# A minibinder for a Cyanovirin-N domain-containing protein

Our target is a Cyanovirin-N domain-containing protein from Chaetomiaceae.

Target sequence: MRFPFSLFVWVASIFATVAASSAFGNFSRSCTGVGLVRSFFLGATCCHPEDDGTYTESANELDLTMCIGLDQTSGRMRWEVYGKFSNYCTDCTIYTPTGKVEHLLTCSCEPLVGGRGPVRSTLNLDEGIANDWGILKCAGGIAASPRGGGD

Starting binder: MLSEEEIKKMFEEKHNSVLTIAMKLISETKDVELKKKVARVYLKYTEENGWDKGNSGKYYNHMKKILEKLEQ

Folding the sequences together gives this model.
């Protein structure tokens, strides 16, 4: 009878999903001017280094609703493709704790189910957002220029 | 000429944009020895912070290529 090749393929597919989620991160090591724009967009100016030792900088706005959602049980924000956390969360800010390098998104989030009312939720943006050669990206989202300002 | 300690201090003070600071220093000077020094300090600093791996590792490898070209 044939070798059980199909069982091995299924296991590899499950682990590939976990590995793909780690493809993003650490955007702030190469971006400046980090802040929220229009409530739910991440704004930053990101470095694009060139092979010849020059560089450019690109202003970006990344729609965070494309990669952040809400765990309806806990009321906590989580990385989620097309998660649309703006349906549940308000009063969002980004801050860096004293003595830290983290960029923390914090919001008041209210799940639609469970009846618990608003929960203050925090997510480390450097866990899921990358600078991809001058362009902010997350799983599900690619940033755009703020006003067609192509420098 | 900036010393290695001065460059590292700039990285520590601007830790949210270390690549940008390194590329600015490299691009603004005509002094090849300063370019090499900045690149070496950047590589060491990123190794010490574990940013030479994962998604950040692409900029570590990019700086290695810059340094290799400068040493030729």
């Amino acid at each position: 009878m044939r070798f059980p090749f199909s069982l091995f393929v299924w296991v590899a597919s499950i682990f590939a999903t976990v590995a793909a989620s780690s493809a993003f991160g650490n955007f702030s090591r190469s971006c400046t001017g980090v802040g929220l724009v229009r409530s739910f967009f991440l704004g930053a100016t990101c470095c694009h280094p060139e092979d010849d030792g020059t560089y450019t900088e690109s202003a970006n706005e990344l729609d965070l609703t494309m990669c952040i959602g809400l765990d309806q049980t806990s009321g906590r924000m989580r990385w989620e493709v097309y998660g649309k956390f703006s349906n549940y969360c308000t009063d969002c800010t980004i801050y860096t704790p004293t003595g830290k390098v983290e960029h923390l998104l914090t919001c008041s989030c209210e799940p639609l189910v469970g009846g618990r009312g608003p929960v203050r939720s925090t997510l480390n943006l450097d866990e899921g957002i990358a600078n991809d050669w001058g362009i902010l990206k997350c799983a599900g989202g690619i940033a755009a220029s703020p006003r067609g300002g192509g420098d | 000429m900036l010393s290695e300690e001065e460059i590292k201090k700039m990285f520590e003070e601007k830790h949210n944009s270390v690549l940008t600071i390194a590329m600015k220093l490299i691009s603004e000077t005509k002094d090849v020895e300063l370019k090499k020094k900045v690149a070496r300090v950047y590589l060491k600093y990123t190794e010490e912070n574990g940013w030479d791996k994962g998604n950040s590792g692409k900029y570590y490898n990019h700086m290695k290529k810059i340094l290799e070209k400068l040493e030729q």

Every structure and outcome here is a computed prediction, with nothing measured in an assay.

## Around the target's Arg29 and Cys47

We begin by giving the binder p.His15Asp/p.Leu19Gln/p.Lys24Phe, which appears to compromise predicted binding severely. Originally, binder Leu19 lies against target Ser30, Cys47 and Pro49, while binder His15 meets target Val101 and binder Lys24 meets target Tyr55. The mutant cannot be placed reliably. Polar glutamine may suit the leucine's largely nonpolar patch poorly, though the mutations cannot be separated. The starting design remains our best so far, the incumbent.

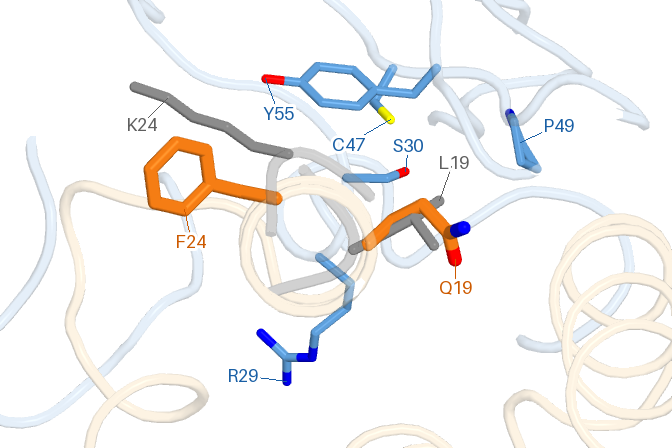
Binder p.Leu19Gln/p.Lys24Phe beside target Arg29, Cys47, Pro49 and Tyr55, with old side chains gray, new ones orange and target residues blue. In every panel, a dashed line is a polar contact in that particular model; the discussion ignores those that don't recur across predictions.

With p.Leu19Ala/p.Ile66Val, modelled engagement with the target likely fades. Both side chains shrink, and no dependable bound structure emerges. Binder Ile66 only grazes target Glu50, Asp51 and Gly53, so lost leucine packing seems the likelier cause. We keep the incumbent.

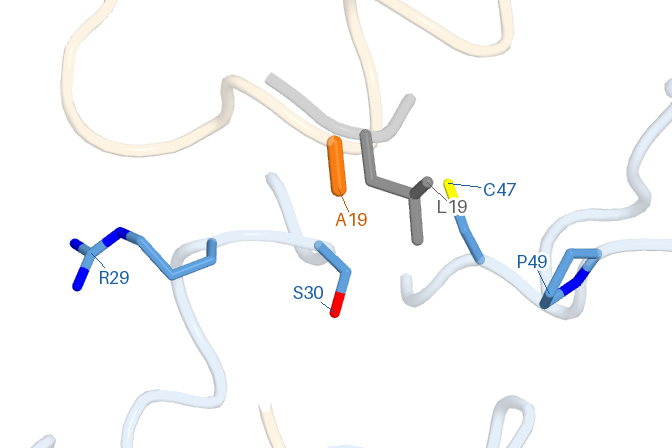
Binder p.Leu19Ala beside target Arg29, Ser30, Cys47 and Pro49.

For predicted binding, p.Asn16Phe/p.Leu19Gln/p.Ile66Leu is very harmful. Binder Asn16 hydrogen-bonds to target Arg29, a bond that phenylalanine's side chain cannot replace, and binder position 19 again turns polar. Either could matter, but the mutant's placement is uncertain, and we set it aside.

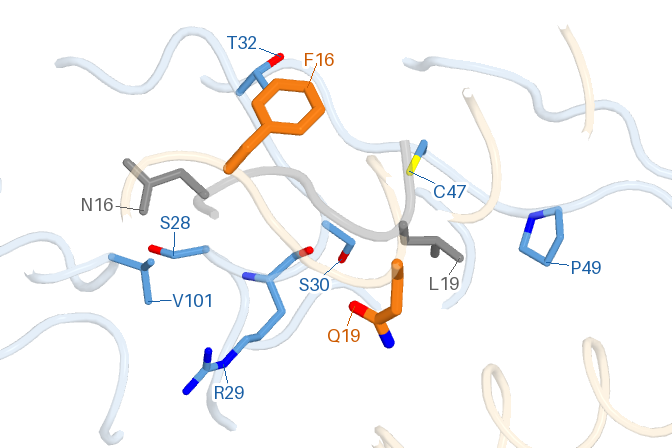
Binder p.Asn16Phe/p.Leu19Gln near target Arg29, Thr32, Cys47 and Val101.

## Along the target's Trp133 loop

With p.Lys24Val/p.Lys58His, the modelled interaction is badly undermined. In the incumbent, binder Lys58 hydrogen-bonds to the backbone of target Asn131, forms a salt bridge with target Asp132 and rests on target Trp133. Histidine, shorter and mostly uncharged, probably cannot do all that, and valine may fall short of target Tyr55. The mutant has no convincing fit and is dropped.

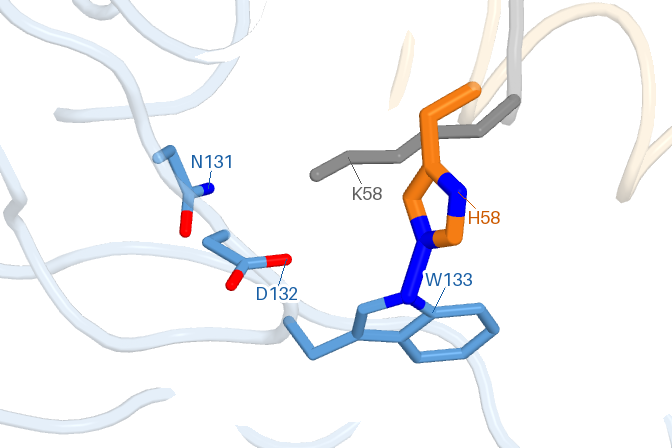
Binder p.Lys58His beside target Asn131, Asp132 and Trp133.

Against the incumbent, p.Leu19Glu/p.Ile26Phe/p.Tyr59Arg ranks far lower for predicted binding. Binder Tyr59 nestles against target Pro49 and Trp133 and hydrogen-bonds to the target backbone at Asn131 and Trp133. Binder Ile26 covers target Gly53. We have no trustworthy structure for this discarded mutant, but burying new charges around that proline would plausibly be costly.

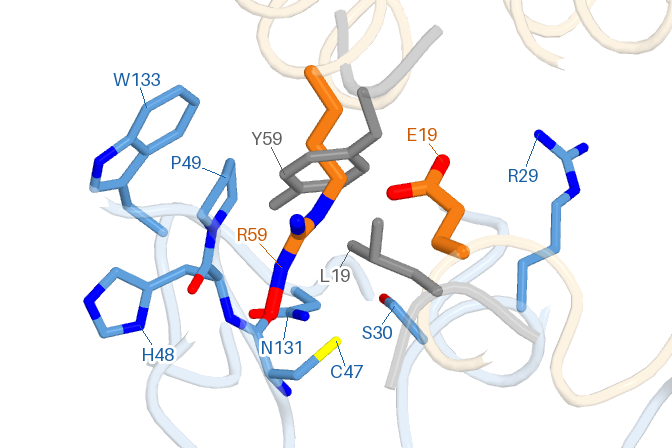
Binder p.Leu19Glu/p.Tyr59Arg near target Arg29, Pro49, Asn131 and Trp133.

Next, p.Lys24Met/p.Tyr59Arg is predicted to weaken binding greatly. Binder Leu19 is intact this time, yet no clear docking position emerges. Arginine may be a poor substitute for the tyrosine ring, although the methionine replacing a lysine on target Tyr55 could also contribute. The incumbent stands.

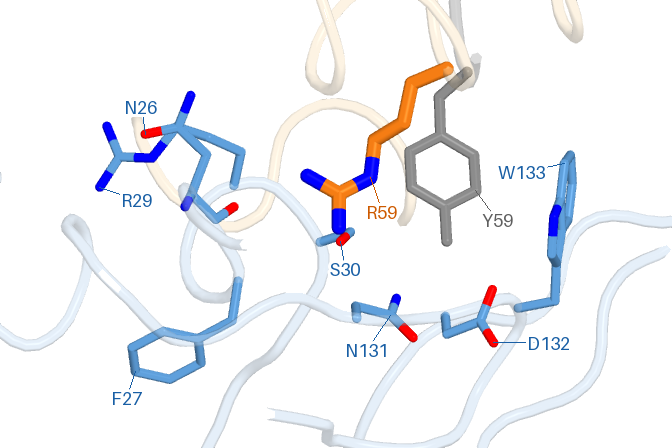
Binder p.Tyr59Arg, overlaid on the incumbent's pose, near target Arg29, Asn131 and Trp133.

In the calculations, p.His62Val/p.Ile66Lys appears to compromise binding sharply. Binder His62 sits against target Pro49, Glu50, Asp51 and Trp133, and hydrogen-bonds to that glutamate's backbone. Valine's side chain cannot form this bond, and any attraction between the new lysine and the target's acidic loop seems insufficient. The mutant's orientation is unresolved, and neither mutation is kept.

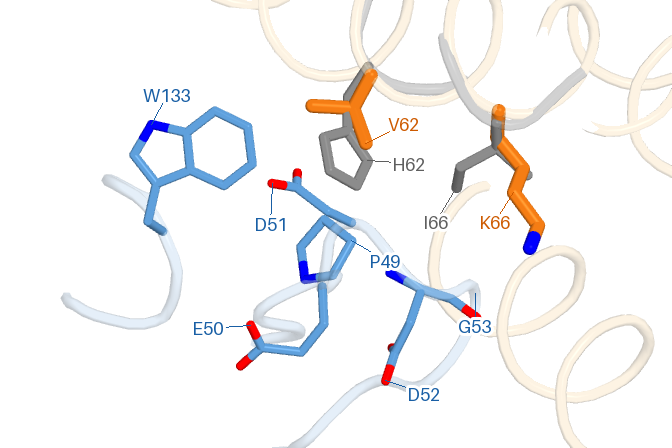
Binder p.His62Val/p.Ile66Lys, overlaid on the incumbent's pose, near target Pro49, Glu50, Asp51 and Trp133.

## On either side of the target's Pro49

The p.Ser17Trp/p.Met23Tyr mutant's predicted engagement fades markedly. Binder Met23 stretches across target Cys47, Pro49, Gly53 and Tyr55, while binder Ser17 skims the target near Arg29 and Thr32. Bulky rings may crowd either place, though we have no reliable complex to check. We stay with the incumbent.

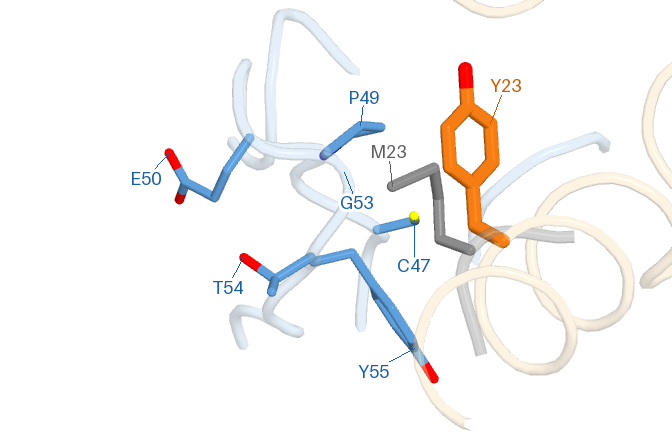
Binder p.Met23Tyr beside target Cys47, Pro49, Gly53 and Tyr55.

For computed binding, p.Ser17Lys/p.Tyr59Met is highly damaging. Methionine keeps binder position 59 hydrophobic but lacks the ring and hydroxyl that seem to suit the target's Trp133 loop. The lysine may also be repelled by target Arg29. Both ideas are inferences, since this rejected mutant has no settled placement.

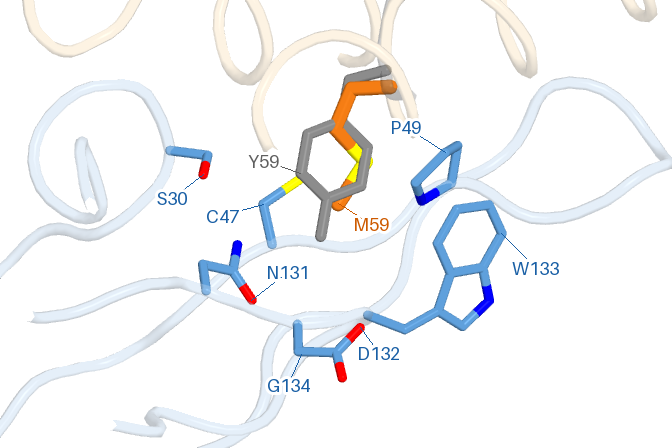
Binder p.Tyr59Met near target Pro49, Asn131 and Trp133.

With p.Thr20Tyr/p.Met23His, the predicted interaction is heavily undermined. Binder Thr20, in light contact near target Tyr55 and Glu57, becomes much larger, and flexible binder Met23 becomes a polar ring. Crowding or lost hydrophobic packing could explain why no credible complex appears. The incumbent is unchanged.

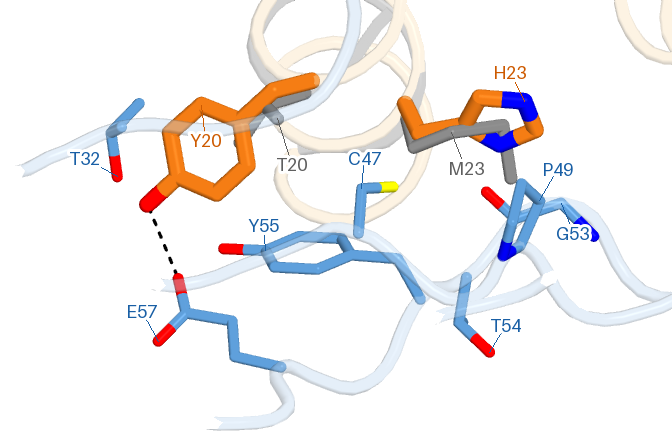
Binder p.Thr20Tyr/p.Met23His near target Cys47, Pro49, Tyr55 and Glu57.

Compared with the incumbent, p.Tyr59Leu/p.His62Tyr ranks much lower for modelled binding. Both original binder residues combine packing against target Pro49 and Trp133 with hydrogen bonding to the target backbone. Leucine has no hydroxyl, and tyrosine probably overshoots histidine's reach. The bound geometry is uncertain, and we keep neither.

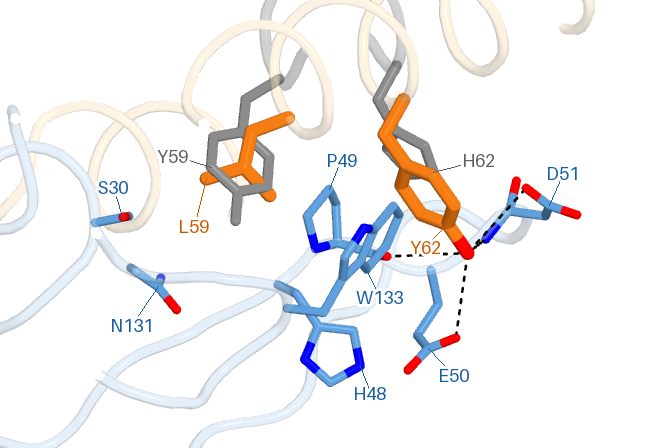
Binder p.Tyr59Leu/p.His62Tyr beside target Pro49, Glu50, Asn131 and Trp133.

Now take p.Leu19Ile/p.Met23Phe, which is predicted to weaken binding drastically. Both binder positions, which face target Cys47 and Pro49 in the incumbent, remain hydrophobic, yet the mutant cannot be positioned with confidence. That suggests shape matters here as well as greasiness. We retain leucine and methionine.

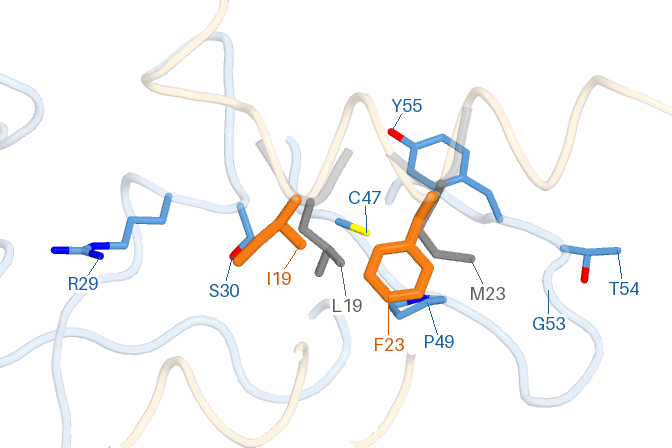
Binder p.Leu19Ile/p.Met23Phe beside target Ser30, Cys47, Pro49 and Tyr55.

As modelled, p.Leu19Glu/p.Lys58Tyr/p.His62Tyr appears to compromise binding profoundly. It puts a charge at a hydrophobic position, removes the salt-bridge partner of target Asp132 and enlarges the ring beside target Glu50. Any of these could be responsible. No firm structure results, and the incumbent holds.

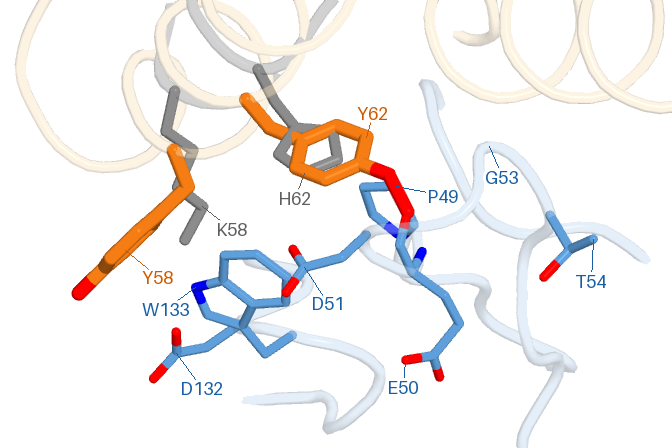
Binder p.Lys58Tyr/p.His62Tyr near target Glu50, Asp51, Asp132 and Trp133.

For p.Asn16Val/p.Trp51Glu/p.Tyr59Met, computed engagement likely falls steeply. Binder Trp51 leans on target Arg29, the hydrogen-bond partner of binder Asn16. Replacing both may strip that arginine of support, while binder Tyr59 is lost again. The mutant finds no well-defined position and goes no further.

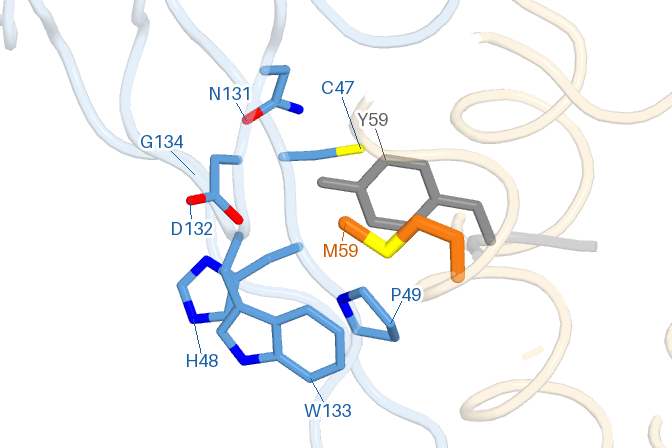
Binder p.Tyr59Met beside target Cys47, Pro49, Asn131 and Trp133.

## Around the target's Val101, Tyr55 and Thr32

For predicted binding, p.His15Ala/p.Thr46Asn/p.Asn61Asp is strongly beneficial. Binder position 15 gives up its contact with target Val101, and binder positions 46 and 61 have no persistent target contact before or after. Elsewhere, binder Trp51 now reaches target Val101, and binder Ser56 hydrogen-bonds to target Arg29. Perhaps the smaller alanine lets the binder settle differently, but we cannot credit any one mutation. All three carry forward in the new incumbent.

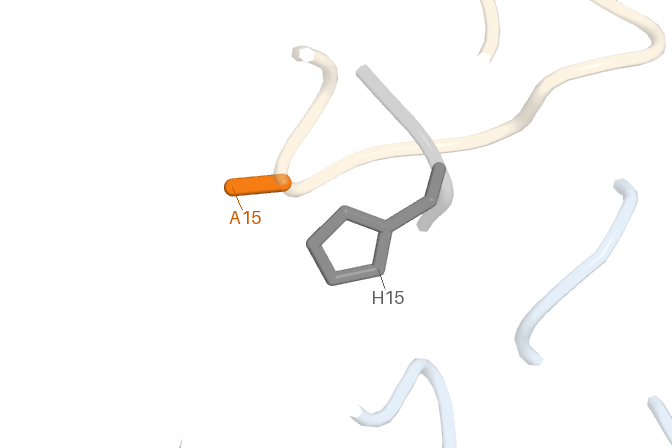
Binder p.His15Ala, with the earlier binder overlaid on the mutant's pose and no target residue near enough to draw.

When we add p.Leu19Ala/p.Lys24Val, the computed interaction is severely undermined. Shorter side chains probably sacrifice packing on target Cys47 and Pro49 in one place and target Tyr55 in the other, although the resulting arrangement is too uncertain to inspect. The triple mutant remains the incumbent.

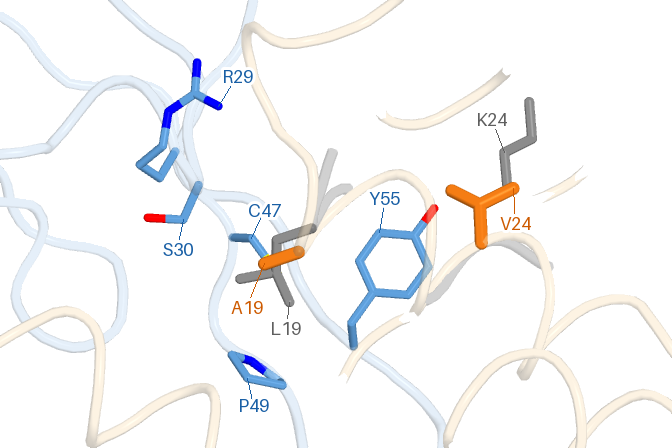
Binder p.Leu19Ala/p.Lys24Val near target Arg29, Cys47, Pro49 and Tyr55.

Set against that incumbent, p.Thr20Leu/p.Lys69Met ranks far lower for predicted binding. Binder Leu20 rests on target Tyr55 and Glu57, which threonine only brushes, and binder position 69 keeps its glancing contact with target Asp51. These contacts do not explain the loss. Both mutations are discarded.

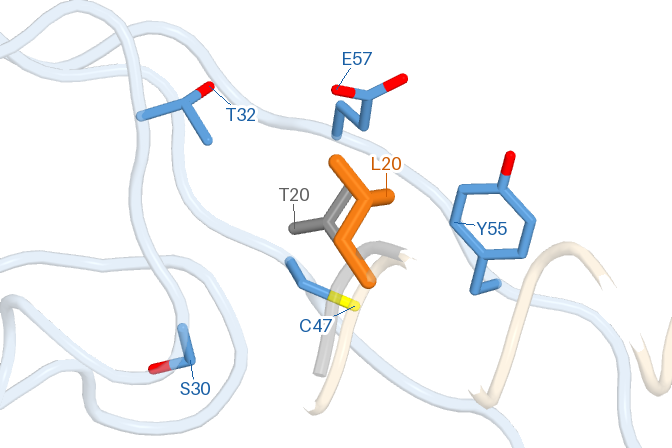
Binder p.Thr20Leu beside target Ser30, Cys47, Tyr55 and Glu57.

Our calculations predict that p.Asn16Tyr/p.Glu68Lys strengthens binding. In the incumbent, binder Asn16 now lies against target Thr32, and tyrosine keeps that contact. Neighbouring binder Ser17 gains a backbone hydrogen bond to the same threonine, so the ring may help position this loop. Binder position 68 makes no lasting target contact in either form, but its charge reversal could still contribute. Both mutations join the incumbent.

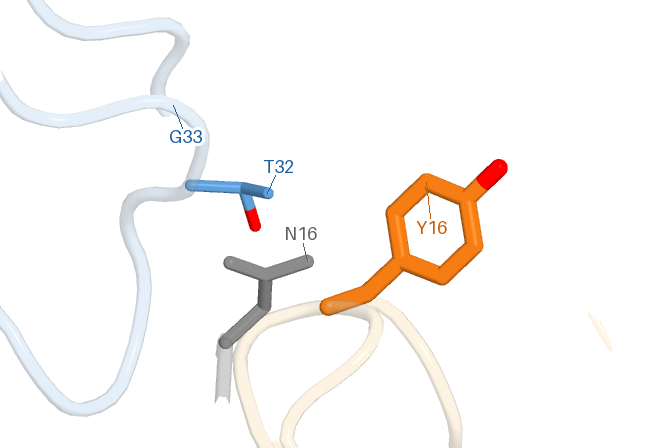
Binder p.Asn16Tyr beside target Thr32 and Gly33.

## The interface as a whole

Our best design overall carries p.His15Ala/p.Asn16Tyr/p.Thr46Asn/p.Asn61Asp/p.Glu68Lys. It ranks far above the start for predicted binding, with a confidently modelled interface.

Final binder: MLSEEEIKKMFEEKAYSVLTIAMKLISETKDVELKKKVARVYLKYNEENGWDKGNSGKYYDHMKKILKKLEQ

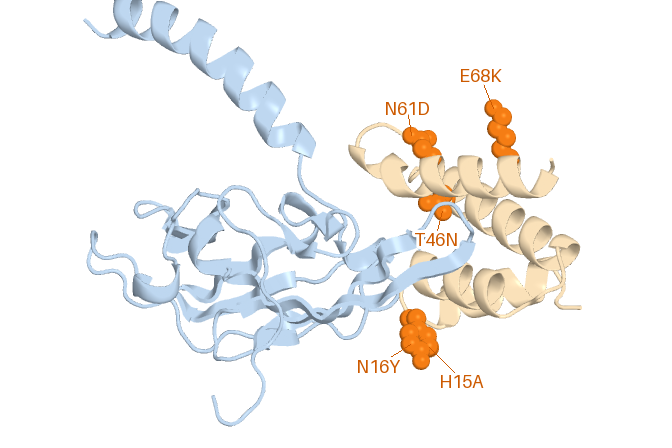
The whole final complex, with the target pale blue, the binder pale orange and side chains that differ from the start as orange spheres.

So what does this target want? Over its Cys47 and Pro49, the predictions favor the particular hydrophobic shapes of binder Leu19 and Met23, with the leucine's backbone hydrogen-bonded to that of target Arg29. Beside them, binder Lys24 and Ser27 cover target Tyr55. Around target Trp133, they favor side chains that both pack and hydrogen-bond: binder Tyr59, His62 and the long, positive Lys58, which pairs with target Asp132.

At the edge, the favored design has a small residue at binder position 15, an aromatic one at 16, binder Ser17 bonded to target Thr32, and binder Trp51 against target Arg29 and Val101.

Because every mutant combines mutations, preferences at single positions remain inferences. Still, the predictions argue against a small or polar residue at binder position 19, rings at 23, larger residues at 20, and replacing binder Lys24, Lys58, Tyr59 or His62. They favor preserving that central set and varying the binder loop around positions 15 and 16, together with positions away from the target.